The target is a galectin from Mormyridae: MNLTMTGMPLKATKQLKITAIPNLDARRFMISVGHQENATALIFDVRFNHQGDLRVIILNSLRNGSYSTEKREKHFLFQEAKEFEITITFNREEFHVKIPDDYPVSFPNCFGDDQYSFIQVFGDINIKSFNIE

The starting nanobody, numbered sequentially rather than by an antibody scheme: QVQLQESGGGLVQPGGSLRLSCAASGSSVSRYDMGWYRQPPGKQREWVATITVLDILKYADSVKGRFAISRDNAKNTVYLQMNDLKPEDTAVYYCNAERMMKQSWGQGTQVTVSS

Predicted structure:
Amino acid sequence: MNLTMTGMPLKATKQLKITAIPNLDARRFMISVGHQENATALIFDVRFNHQGDLRVIILNSLRNGSYSTEKREKHFLFQEAKEFEITITFNREEFHVKIPDDYPVSFPNCFGDDQYSFIQVFGDINIKSFNIE
Amino acid sequence: QVQLQESGGGLVQPGGSLRLSCAASGSSVSRYDMGWYRQPPGKQREWVATITVLDILKYADSVKGRFAISRDNAKNTVYLQMNDLKPEDTAVYYCNAERMMKQSWGQGTQVTVSS
């Protein structure tokens, strides 16, 4: 699955809600929020099984083609073939991601911006809904 | 776009060693998670080893302690040192560069381990 959203900004006053179902054989999916492909403020990389990473979430950012220091989150309640909801909010200092079951994960907003208009959802999931509200 | 070319494959006896090279052009290997995959005869391509953009080394269980991945940024080249080779290591070995879910692949180099 590959979804790219441009031209509809995610503002700090809004929240992004994604409902999706991982494939039965899911290995990985990613949500990214930024300005463009080489300027990504939040990389939210969910790995069921990829290159030796087993059931871990990797958070990072990408500025001018360079990655920051990754944060690895081991709280992992995503299940293959089971619907989940993710909610992403942020302010100029931090992103806040709610993962199943409403578990909070944070990551610095190193760009410090209050809106982002380039959002991608990529990988081994079927998206059921994508809402900025 | 990064282009990748593998070399160093060949025929080797069990217990032997080979070093594979992956020369890159068009972009620096330092910008990617660089890795090696292999495709044994009649099987699907499988992951072997990765060196991340942060120089973290990761290996498949089947090769831990026998294989070593490294990156030389000055030569824009990634290596796979393969020691204590076994017949089950026989495969086409592919170099891989990955960035933001996008992958680039080399054409592969054949490694054959037989007595």

All structures and effects described here come from computational prediction and may not reflect real binding.

## K58->H

The predicted effect of K58->H, in CDR2, is that binding weakens. Despite lying near the target's positive R47, the lysine forms a salt bridge with target D53 and a hydrogen bond to the backbone of target Q51. Histidine, shorter and mostly uncharged, only grazes Q51, which probably explains the decline.

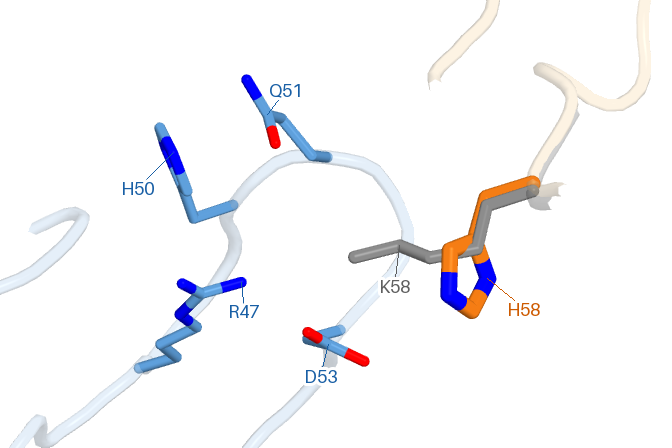
K58->H near target R47, Q51 and D53, with the old side chain gray, the new one orange and target residues blue. Dashes in these pictures mark polar contacts in a single prediction; the text counts only contacts that most of the models share.

## M101->Y

M101->Y, in CDR3, appears highly detrimental to predicted binding. Both side chains rest against target R28, M30 and F122, but the binder's Y37 loses its hydrogen bond to target Q51. The bulky ring may shift the binder, although the contacts do not fully explain so large a loss.

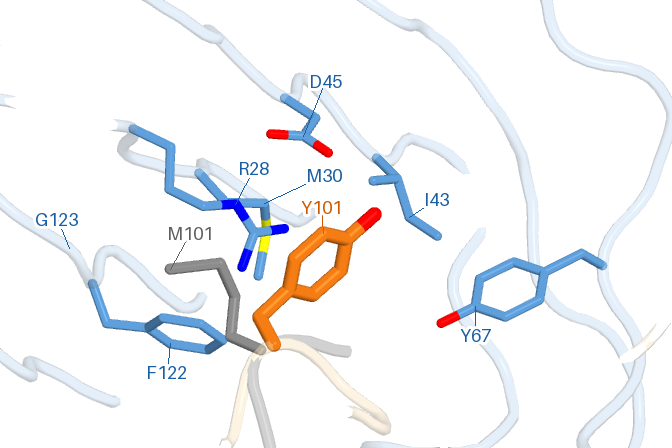
M101->Y with target R28, M30 and F122.

## N96->S

If N96->S is tested, it should come out behind the working design. This asparagine at the base of CDR3 only brushes target Q51, and serine makes no lasting contact. So small a change in contacts leaves the cause unclear.

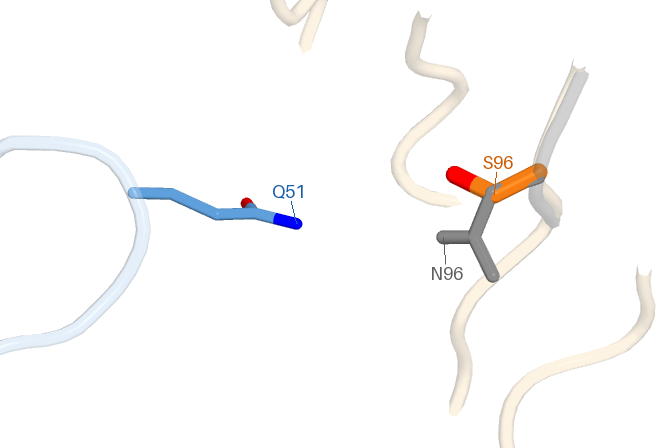
N96->S beside target Q51.

## R31->Y

The R31->Y variant, in CDR1, is expected to keep roughly the same affinity. Arginine scarcely reaches target Y67 and tyrosine has no consistent partner, so little seems to be at stake. The working design keeps R31.

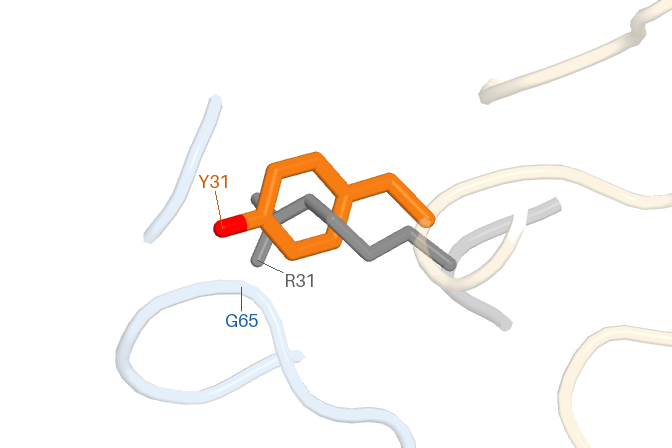
R31->Y near target G65.

## I56->S

In silico, the affinity of the CDR2 variant I56->S is on par with the working design. Isoleucine makes only a glancing contact with target E70, and serine loses it. The position looks peripheral, and the substitution is not retained.

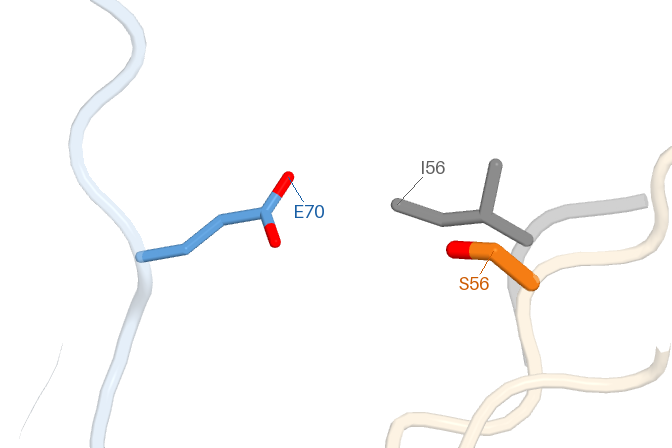
I56->S near target E70.

## R99->I

The predicted effect of R99->I, in CDR3, is that binding strengthens. Arginine lies against target L62 and hydrogen-bonds to the backbone of target G65. Isoleucine trades that bond for packing against both L62 and Y67 of the target, a greasy patch that plausibly suits a branched hydrocarbon better than a charged group.

Elsewhere in the binder, R31 takes over the bond to G65 and M101 reaches target F29, while E98 loses a hydrogen bond to target Q51. This variant becomes the working design.

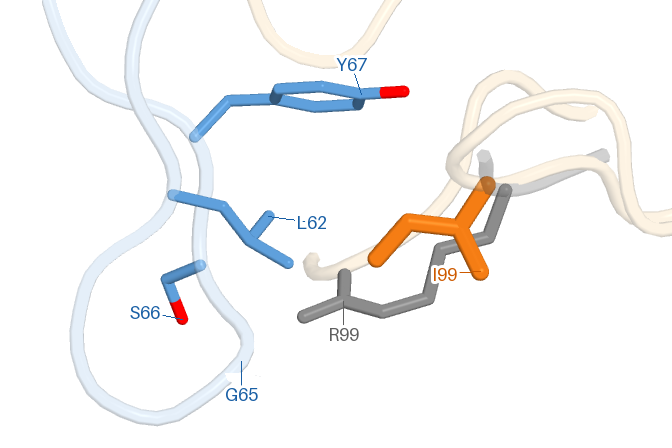
R99->I with target L62, G65 and Y67.

## R31->G, I99->R and M100->L

Together, R31->G, I99->R and M100->L appear detrimental to predicted binding. Glycine gives up the bond to target G65, and the restored arginine hardly meets target Y67. In CDR3, leucine keeps methionine's contacts with target I43 and L62 but loses M30, T40 and a backbone hydrogen bond to Y67. Undoing the earlier gain may contribute, but the three effects cannot be separated.

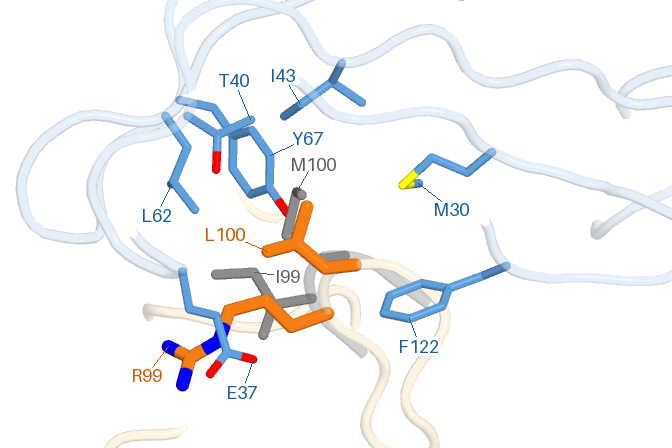
M100->L and I99->R with target M30, I43, L62 and Y67.

## T50->L

If T50->L is tested, it should fall behind the working design. This CDR2 threonine both touches and hydrogen-bonds to target Q51, whereas leucine can only touch it. The binder's K58 also loses its bond to the Q51 backbone, and its L54 leaves target E70. A larger, nonpolar side chain may disturb the fit here.

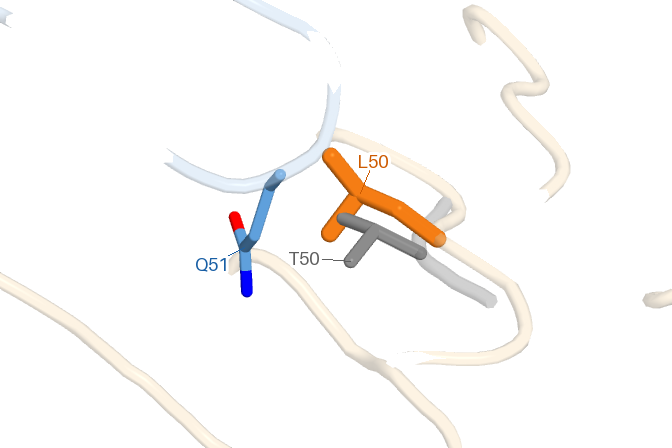
T50->L beside target Q51.

## R31->K

The R31->K variant is expected to retain about the same affinity and is not adopted. Lysine skims the target loop from N64 to Y67 without arginine's hydrogen bond to G65, suggesting that this bond contributes little.

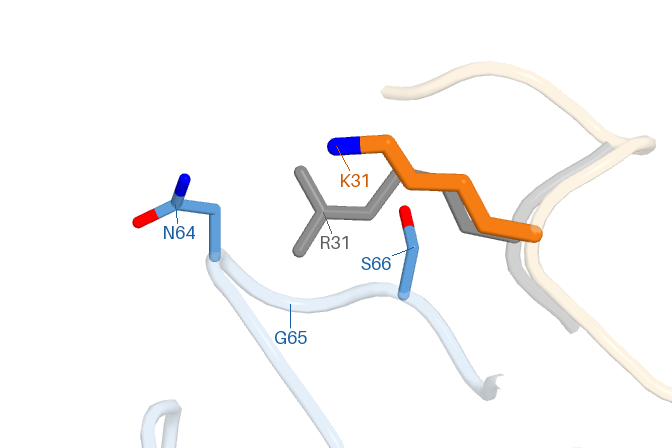
R31->K beside target N64, G65 and S66.

## T50->M

In silico, affinity declines with T50->M. Like leucine, methionine contacts target Q51 without hydrogen-bonding to it, and the binder's K58 again loses its bond to that residue's backbone. Both results suggest that a small polar side chain fits best beside Q51.

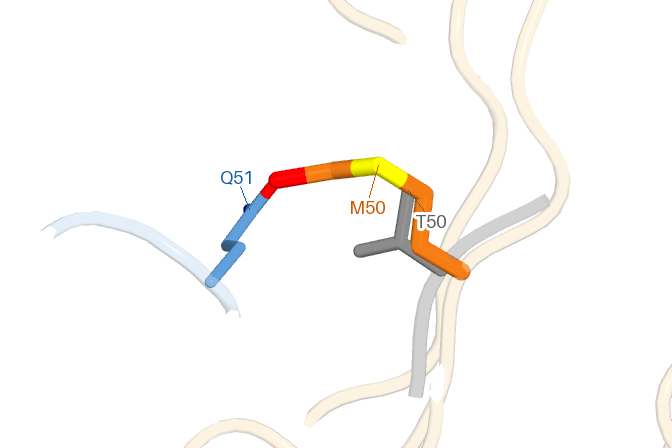
T50->M beside target Q51.

## R31->S, E98->W and M101->V

The expected effect of combining R31->S, E98->W and M101->V is that binding weakens greatly. In CDR3, glutamate forms a salt bridge with target R28 and a hydrogen bond with target H50, while tryptophan merely leans against them. Serine loses target G65, and valine trades target R28, F29 and M30 for Q120 while keeping F122. The binder's T50 also parts from target Q51. The lost charge pair is a plausible cause, but this variant does not isolate it.

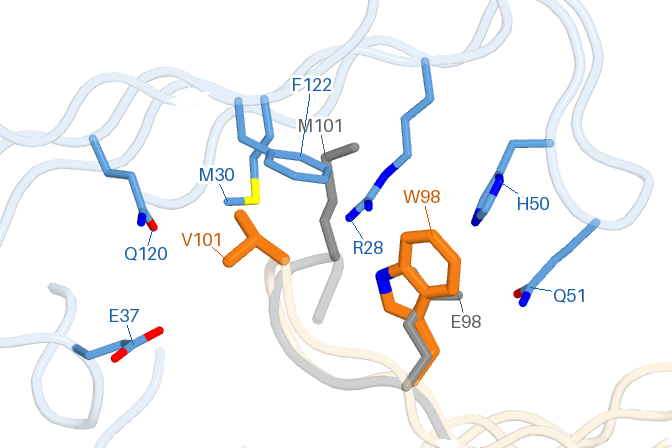
M101->V and E98->W with target R28, H50, Q120 and F122.

## M101->V

M101->V alone appears beneficial to predicted binding and enters the working design. Valine again sits against target Q120 and F122. The binder's E98 gains a salt bridge with target R47 and regains its bond to target Q51, although T50 and K58 of the binder lose their own bonds to Q51.

Since tyrosine fares poorly here, a compact side chain may let CDR3 settle more favorably. The preceding loss therefore probably involves E98->W or R31->S, with E98->W the likelier cause given how well position 31 tolerates change.

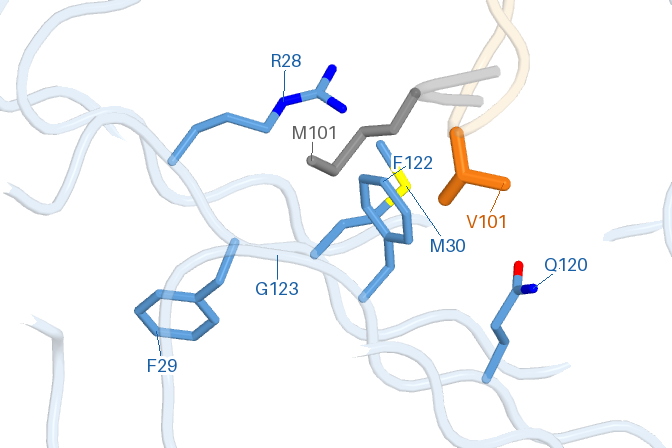
M101->V with target R28, M30, Q120 and F122.

## K102->R

If K102->R is tested, it should come out level with the working design. Either positive side chain at this CDR3 position forms a salt bridge with target E37, and arginine's extra packing brings no evident gain. Lysine stays in place.

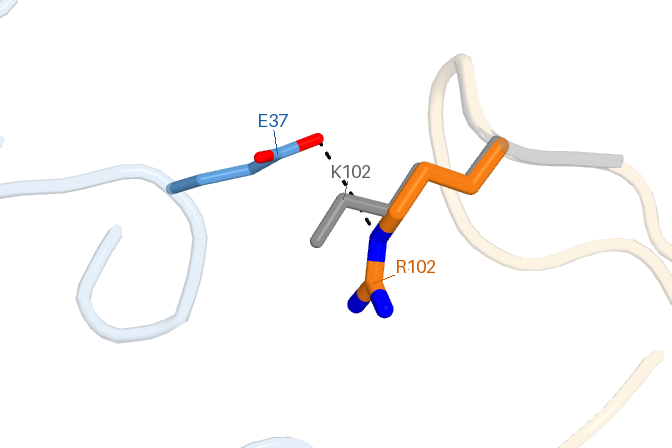
K102->R beside target E37.

## V53->A, I99->L and M100->A

The variant with V53->A, I99->L and M100->A is expected to hold about the same affinity and is not carried forward. In CDR2, A53 nearly loses touch with target Y67, while L99 preserves the packing against target L62 and Y67. A100 sheds all of methionine's packing, including target M30, T40 and I43, but keeps the backbone bond to Y67. The methionine side chain may thus be dispensable, unless the other substitutions compensate.

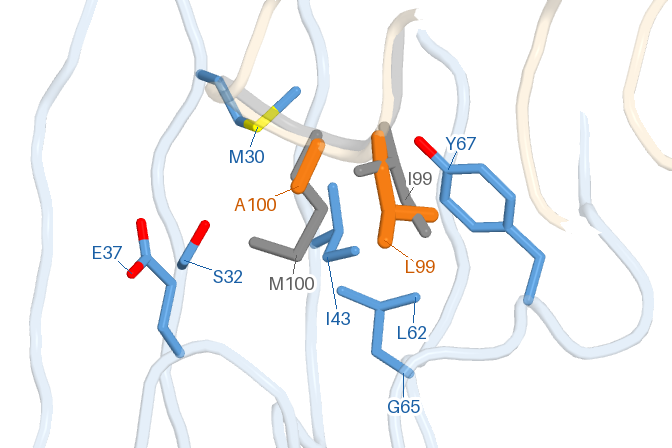
M100->A and I99->L with target M30, I43, L62 and Y67.

## K58->T, M100->F and V101->R

In silico, affinity drops sharply with K58->T, M100->F and V101->R. Threonine loses the salt bridge to target D53. Phenylalanine exchanges target T40 and L62 for S32 and E37, and arginine adds a salt bridge to target E37 and a hydrogen bond to target Q120. The loss despite these new bonds fits the earlier results for removing K58 and enlarging residue 101, though no single substitution can be blamed.

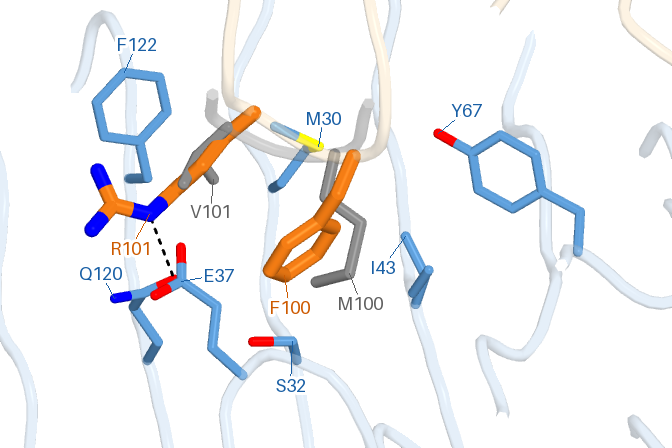
M100->F and V101->R with target S32, E37, Q120 and F122.

## I56->T, M100->A and K102->R

The predicted effect of I56->T, M100->A and K102->R together is that binding strengthens. Residue 56 has no stable target contact before or after, alanine loses methionine's packing but retains the backbone bond to target Y67, and arginine preserves the salt bridge to target E37. These contacts do not explain the gain, and no one substitution can be credited. All three are kept.

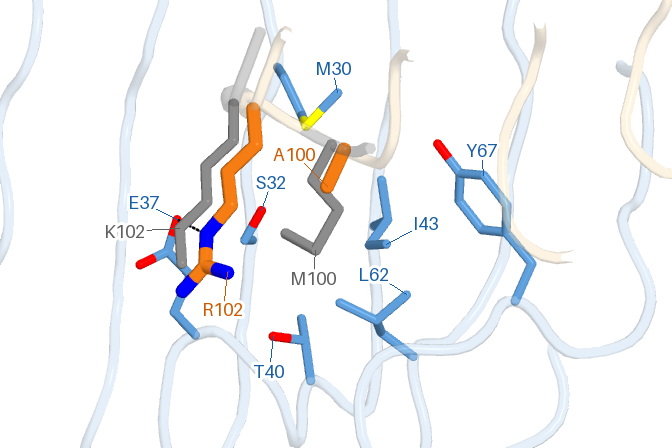
M100->A and K102->R with target M30, E37, I43 and Y67.

## What the predictions favor

This last variant is the best overall, with predicted binding far stronger than at the start. It carries I56->T, R99->I, M100->A, M101->V and K102->R.

Its sequence is: QVQLQESGGGLVQPGGSLRLSCAASGSSVSRYDMGWYRQPPGKQREWVATITVLDTLKYADSVKGRFAISRDNAKNTVYLQMNDLKPEDTAVYYCNAEIAVRQSWGQGTQVTVSS

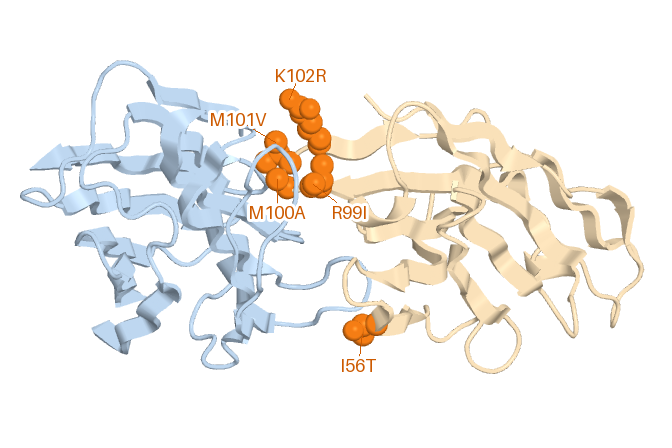
The final complex, with the target pale blue, the binder pale orange and side chains that differ from the start as orange spheres.

The predictions favor a CDR3 that places charges on either side of a compact hydrophobic stretch. Binder E98 pairs with target R28 and R47, and a positive residue at 102 pairs with target E37. Between them, position 99 suits isoleucine, and perhaps leucine, against target L62 and Y67. Alanine suffices at 100, whose backbone bonds to Y67, and valine suits 101 against target M30, Q120 and F122.

Outside CDR3, the predictions favor keeping K58 opposite target D53, and T50 near target Q51, as does N96 at the base of the loop. The binder's framework residues Y37 and W47 also contact Q51, though neither is varied here. Positions 31 and 56 appear tolerant. The changes to avoid are large side chains at 101, larger nonpolar ones at 50, a return to arginine at 99, and loss of the charge at 58 or, less certainly, at 98.